Swaps in a minibinder against arsenate reductase ArsC

The target was bacterial arsenate reductase ArsC: MKKVLFVCIENSCRSQIAEAFAKIYGKDIIEPYSSGSRPSGIVNPKAIESMKEIGCDMTTHTSKSLSDIPDIEYDYVITMGCGDECPFVRAKHREDWGIPDPKEMDDDGFREVRGMIEEKVKELIRMLKQNQ

The starting minibinder was: HHHHQSEEEEQREKNEEDLRDVQQFMREARRHMRQIERKLRELRRQGGGNEEKIAHLEQNMRHAQRLMAEDQRYAREIAAQQ

Every structure and effect on binding described here was computed, not measured.

The first mutant changed the binder's leucine 67 to tyrosine and aspartate 71 to glutamate, and was predicted to bind worse than the starting design. On the binder's second helix, Leu67 had rested against target Phe88 and Arg90, while Asp71 formed a salt bridge with that arginine. The mutant could not be placed reliably, perhaps because the larger side chains crowded this spot. The starting design remained the incumbent.

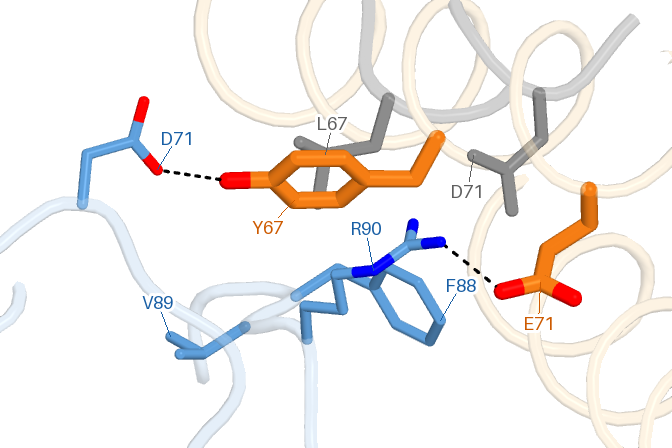
Leucine 67 to tyrosine and aspartate 71 to glutamate, with old side chains gray, new ones orange, and target Asp71, Phe88, Val89 and Arg90 blue. Only one of the repeated predictions is pictured each time, with dashes for its possible hydrogen bonds; the discussion ignores those that don't recur across predictions.

With histidine 56 to lysine and leucine 57 to asparagine, modelled binding was weaker than the incumbent's. His56 had lain against target Ser37, Arg38 and Glu85, hydrogen bonding to the glutamate's backbone, and Leu57 had touched target Asp84 and Glu85. No dependable arrangement emerged, suggesting that extra positive charge near these acids could not replace the ring and the leucine.

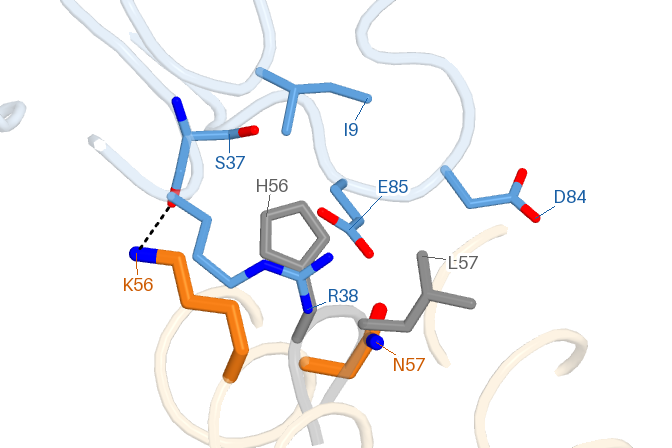
Histidine 56 to lysine and leucine 57 to asparagine, beside target Ser37, Arg38, Asp84 and Glu85.

On swapping lysine 53 to phenylalanine and leucine 67 to valine, predicted binding deteriorated. Phenylalanine could not reproduce Lys53's salt bridge to target Glu85, and valine had less reach toward target Phe88 and Arg90. Either could have mattered, but the mutant's position was too uncertain to tell.

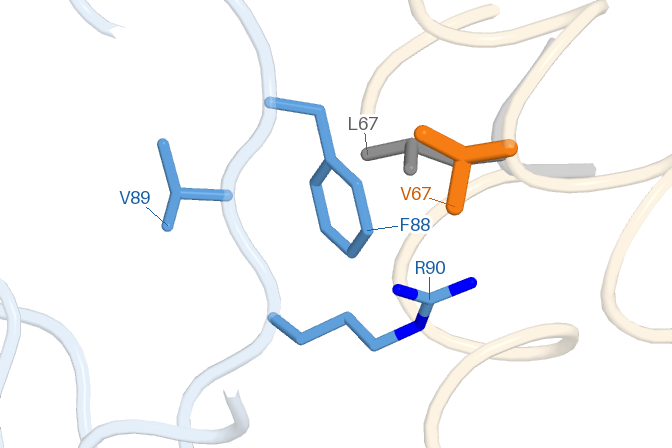
Leucine 67 to valine, with target Phe88, Val89 and Arg90.

The computed effect of phenylalanine 25 to histidine with histidine 32 to tyrosine, both on the first helix, was strongly beneficial. Phe25 had leaned on target Phe88 and Arg90, whereas His25 kept the arginine contact and hydrogen bonded to target Glu73. Tyr32 retained His32's contact with target Phe88, added Pro87 and hydrogen bonded to the backbone of Cys86. Elsewhere, binder Lys53 gained a salt bridge to target Asp84, and binder Ala64 met target Phe88, although binder Glu70 came near the like-charged target Asp71. Rings that both packed and hydrogen bonded plausibly explained the gain, and the pair was carried forward.

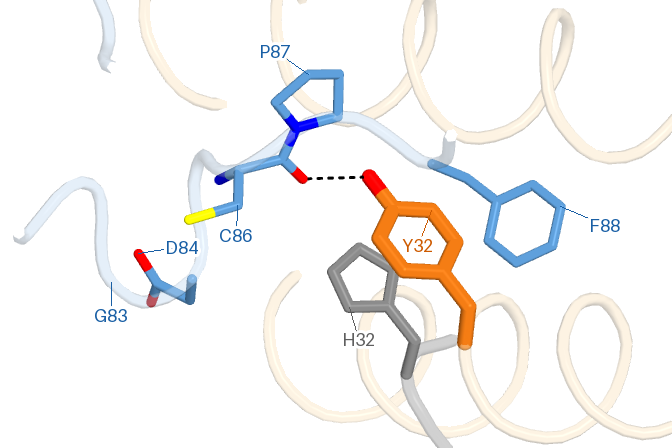
Histidine 32 to tyrosine, with target Cys86, Pro87 and Phe88.

Histidine 56 to arginine, alanine 64 to phenylalanine and leucine 67 to methionine together made predicted binding much weaker. In the new incumbent, His56 hydrogen bonded to target Ser37 and the Glu85 backbone, while Ala64 and Leu67 both touched target Phe88. A phenyl ring may not have fitted where a methyl had sufficed, though there was no trustworthy complex to confirm that.

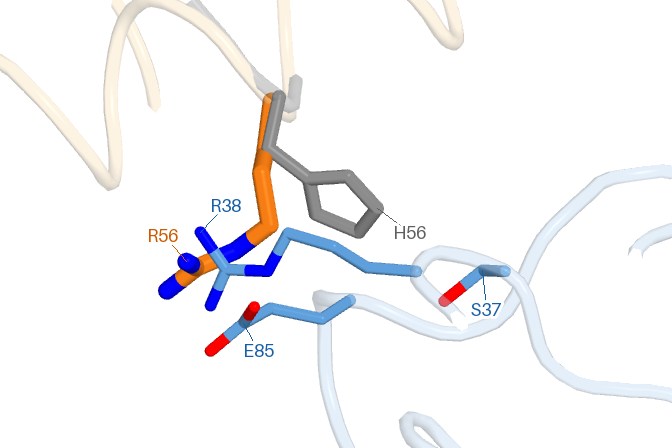
Histidine 56 to arginine, overlaid on the incumbent's pose beside target Ser37, Arg38 and Glu85.

Isoleucine 36 to tyrosine with aspartate 71 to glutamine was expected to leave the binder far inferior to the incumbent. Ile36 had only grazed target Asp84, but binder Asp71 had paired with target Arg90. The mutant found no convincing placement. Neutral glutamine could not make that salt bridge, and the tyrosine's bulk may have added trouble.

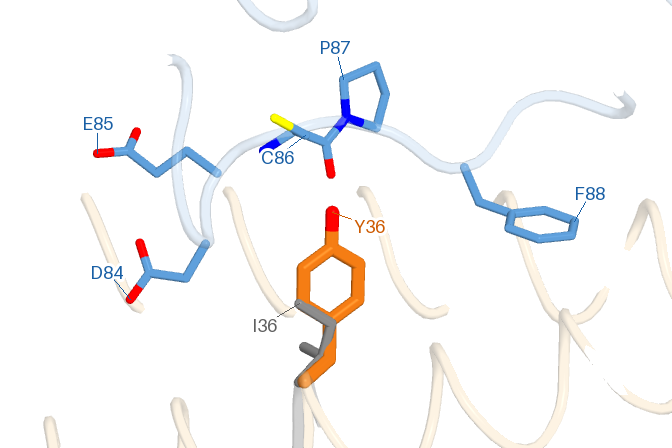
Isoleucine 36 to tyrosine, overlaid on the incumbent's pose along target Asp84 to Phe88.

The mutant carrying glutamate 28 to threonine and tyrosine 32 to tryptophan was predicted to bind far worse. Glu28 had lain against target Phe88 and formed a salt bridge with target Arg94. Threonine was shorter and uncharged, while tryptophan lacked the hydroxyl suited to the target's Cys86 backbone. Both polar links were probably forfeited, although the new contacts could not be established.

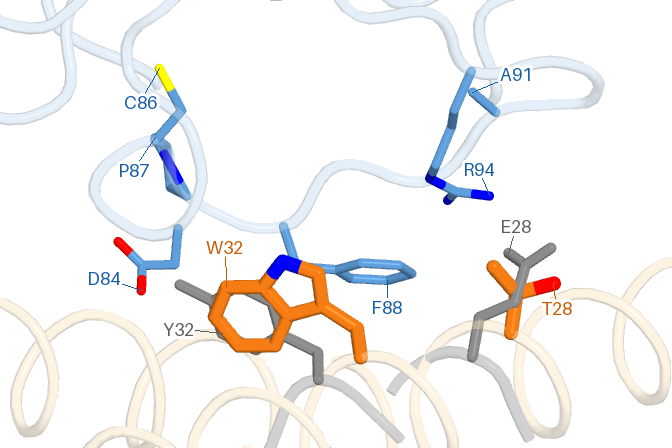
Tyrosine 32 to tryptophan and glutamate 28 to threonine, with target Cys86, Pro87, Phe88 and Arg94.

Against the incumbent, histidine 25 to aspartate with tyrosine 32 to histidine gave much weaker modelled binding. No clear binding mode remained. Aspartate would have put a negative charge where His25 had hydrogen bonded to target Glu73, and the restored His32 was presumably too short to reach the target's Cys86 backbone.

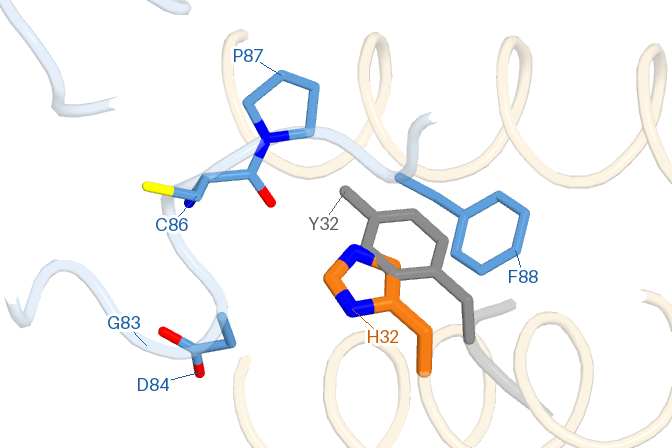
Tyrosine 32 to histidine, near target Cys86, Pro87 and Phe88.

With aspartate 21 to tyrosine and histidine 25 to tyrosine, predicted binding improved. Asp21 had made no lasting contact, but Tyr21 lay against target Lys92, whose long aliphatic stem suits an aromatic ring. Tyr25 preserved the hydrogen bond to target Glu73 and the contact with Arg90, and also reached Ala91. Binder Gln24 gained a hydrogen bond to the target's Lys92 backbone, and binder Glu28 settled against target Arg94. The first helix seemed to benefit from a longer footprint, and both tyrosines entered the incumbent.

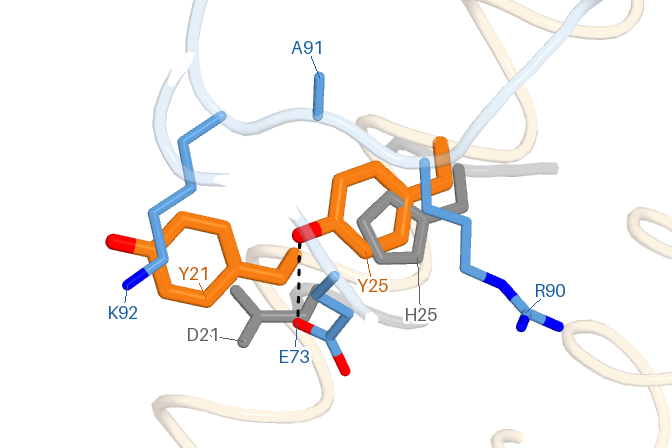
Histidine 25 to tyrosine and aspartate 21 to tyrosine, with target Glu73, Arg90, Ala91 and Lys92.

The expected effect on affinity of asparagine 60 to leucine with aspartate 71 to threonine was severely detrimental. Asn60 had hydrogen bonded to the backbone of target Glu85, and binder Asp71 had supplied a countercharge to target Arg90. Neither replacement could do the same job, and without a credible complex this mutant alone could not separate the two losses.

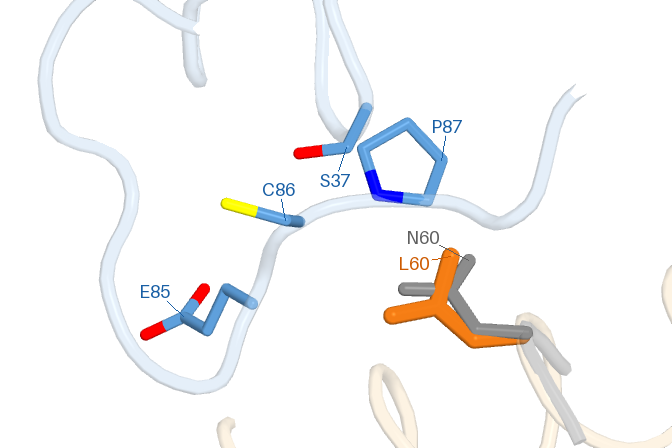
Asparagine 60 to leucine, with target Ser37, Glu85, Cys86 and Pro87.

Glutamine 24 to methionine, again with aspartate 71 to threonine, made computed binding far weaker. Gln24 had hydrogen bonded to the backbone of target Ala91 and Lys92, a role for which methionine had no amide. A charge facing target Arg90 was also gone, and the binder's placement became uncertain.

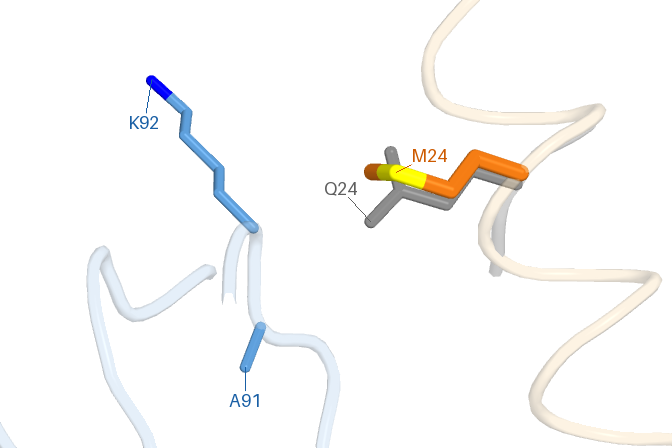
Glutamine 24 to methionine, overlaid on the incumbent's pose beside target Ala91 and Lys92.

Aspartate 71 to threonine with isoleucine 78 to leucine was predicted to make a far inferior binder. Once more there was no reliable complex. Because Ile78 had no persistent target contact and its swap was conservative, this was the clearest suggestion that binder Asp71's salt bridge to target Arg90 mattered.

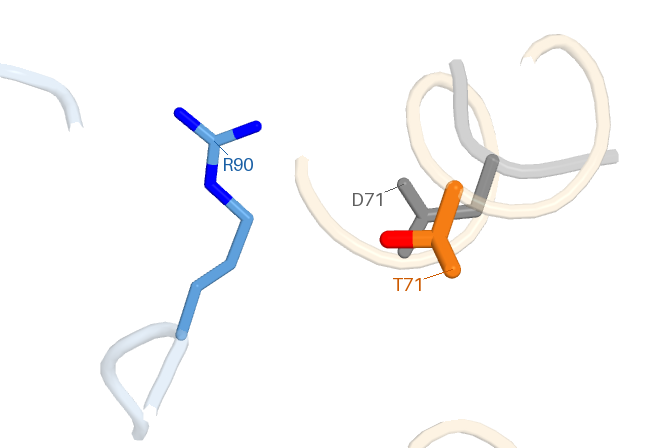
Aspartate 71 to threonine, with target Arg90.

The mutant with glutamate 28 to phenylalanine and glutamate 52 to methionine was modelled as binding much worse. These acids had paired with target Arg94 and Arg38, respectively, in separate parts of the interface. Hydrophobic side chains apparently could not stand in for both charges, and no well-defined orientation was found.

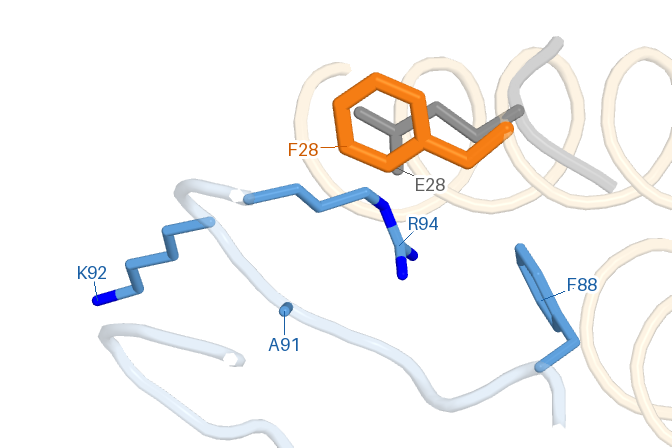
Glutamate 28 to phenylalanine, overlaid on the incumbent's pose near target Phe88 and Arg94.

Compared with the incumbent, tyrosine 32 to tryptophan plus aspartate 71 to glutamine gave far weaker predicted binding. The swaps removed the hydroxyl facing target Cys86 and a charge facing target Arg90, and the complex was left unresolved. Each had already appeared in a losing mutant, but neither had been tested alone.

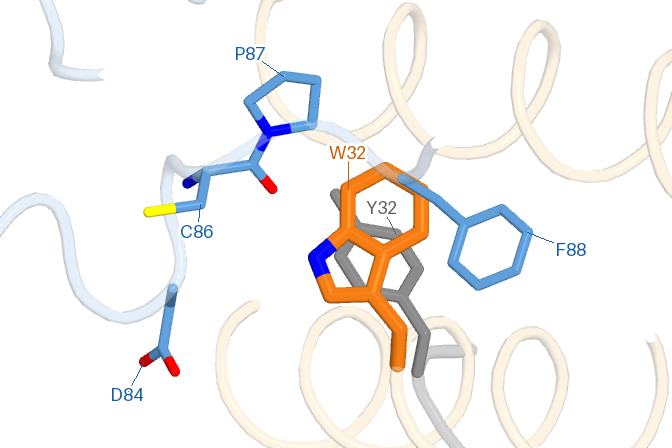
Tyrosine 32 to tryptophan, overlaid on the incumbent's pose near target Cys86, Pro87 and Phe88.

After isoleucine 36 to valine and methionine 68 to asparagine, computed binding improved. Ile36 had just brushed target Asp84, Val36 made no consistent contact, and binder position 68 made none before or after. Binder Glu28 even lost its packing against target Arg94. The contacts did not explain the gain, but this mutant became the incumbent.

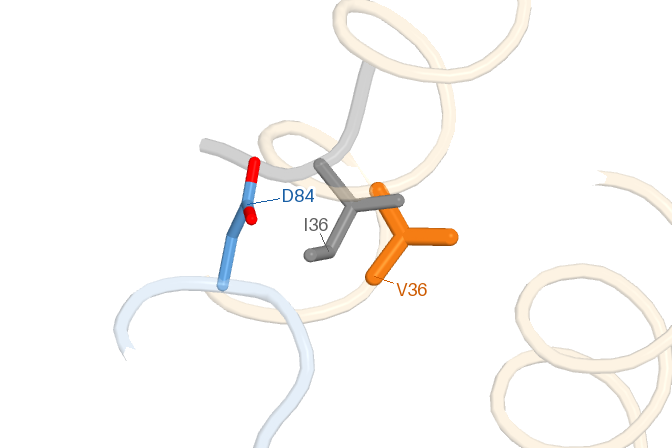
Isoleucine 36 to valine, with target Asp84.

Essentially no effect on affinity was expected from alanine 29 to glycine with lysine 39 to arginine. Arg39 added a salt bridge to target Asp84, which Lys39 had merely rested against. Meanwhile, Gly29 scarcely reached target Phe88, where Ala29 had packed, and binder Ala64 lost that ring too. A gain and a loss may have cancelled, and neither swap was kept.

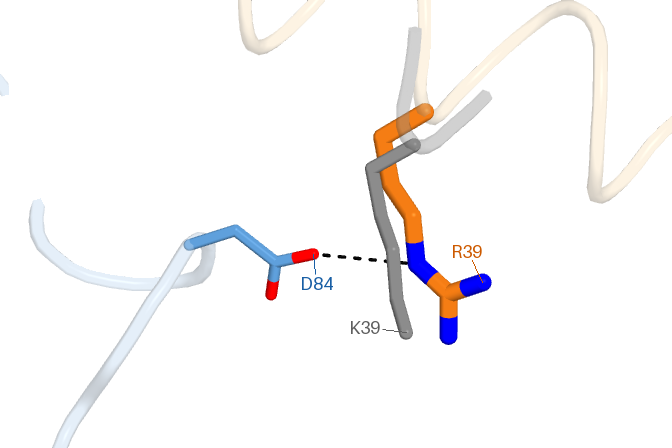
Lysine 39 to arginine, with target Asp84.

Lysine 39 to arginine, glycine 48 to alanine and asparagine 60 to leucine made predicted binding stronger. Arg39 again paired with target Asp84, while Ala48, in the binder's loop, had no stable target contact. Leu60 traded asparagine's backbone hydrogen bond for packing against target Glu85 and Pro87, whose ring offers a nonpolar surface, and binder His56 gained a hydrogen bond to target Glu85. All three swaps were kept, with no way to apportion credit. Leucine's acceptance here suggested that Thr71 had been the liability in their earlier pairing.

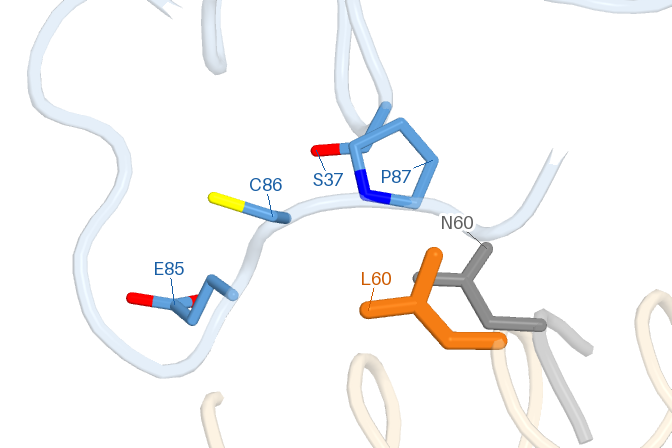
Asparagine 60 to leucine, among target Ser37, Glu85, Cys86 and Pro87.

Leucine 57 to arginine with glutamate 70 to serine left the binder inferior in modelled affinity. Arg57 kept leucine's contact with target Glu85 and formed salt bridges to both it and Asp84, but binder Lys53 lost its bridge and packing there, and binder His56 lost its hydrogen bond to Glu85. Ser70 avoided the like charge of target Asp71, yet reduced a salt bridge with target Arg90 to a hydrogen bond. These losses apparently outweighed the gains, which included binder His63 touching target Leu66.

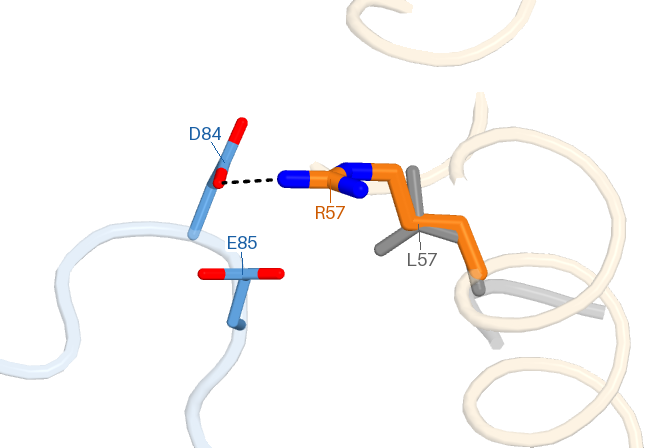
Leucine 57 to arginine, with target Asp84 and Glu85.

The mutant combining tyrosine 21 to phenylalanine, tyrosine 25 to phenylalanine and arginine 39 to leucine was predicted to bind worse. All three positions kept their packing, but the hydrogen bond to target Glu73 and the salt bridge to target Asp84 disappeared, as did binder Gln24's hydrogen bond to the target's Ala91 backbone. The polar groups, taken together, seemed to contribute something that shape alone could not.

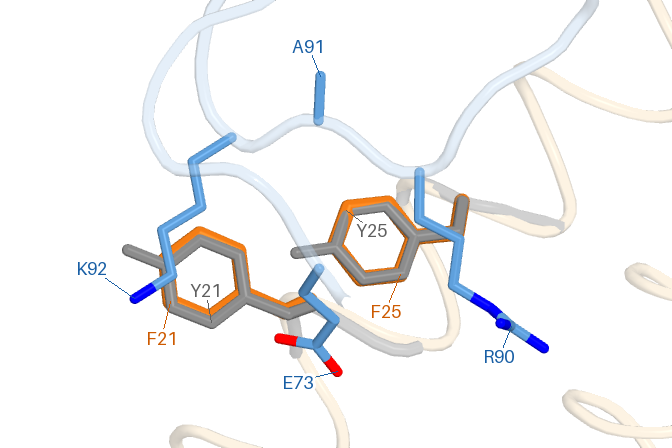
Tyrosine 25 to phenylalanine and tyrosine 21 to phenylalanine, with target Glu73, Arg90, Ala91 and Lys92.

The best design therefore carried Tyr21, Tyr25, Tyr32, Val36, Arg39, Ala48, Leu60 and Asn68. It had a confidently modelled interface and was predicted to bind far better than the start. Its sequence was: HHHHQSEEEEQREKNEEDLRYVQQYMREARRYMRQVERRLRELRRQGAGNEEKIAHLEQLMRHAQRLNAEDQRYAREIAAQQ

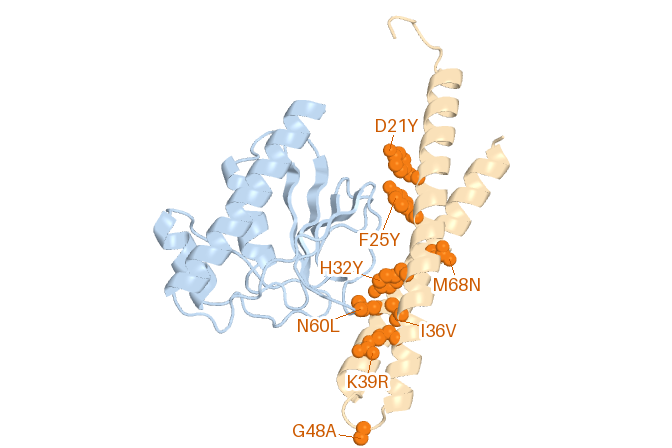
The whole final complex, with the target pale blue, the binder pale orange and side chains that differ from the start as orange spheres.

Overall, the predictions favored a binder that enclosed target Pro87 and Phe88 with small residues at 29 and 64, leucines at 60 and 67, and a tyrosine at 32 that also hydrogen bonded to the Cys86 backbone. Along the first helix, they favored an aromatic ring at 21 against target Lys92, an amide at 24 for the adjacent backbone, and a hydrogen-bonding ring at 25 for target Glu73. Around this core they favored matched charges: binder Glu28 for target Arg94, Glu52 for target Arg38, and Glu70 and especially Asp71 for target Arg90, with binder Arg39, Lys53 and His56 facing the target's Asp84 and Glu85.

Since swaps always came in groups, the preferences at single positions remained inferences. Still, every mutant that replaced binder Asp71 lost predicted affinity, even with glutamate there. The predictions also argued against tryptophan at 32, an acid at 25, bulk at 64, stripping polar groups from paired side chains, and adding salt bridges at the expense of a neighbor's existing contacts.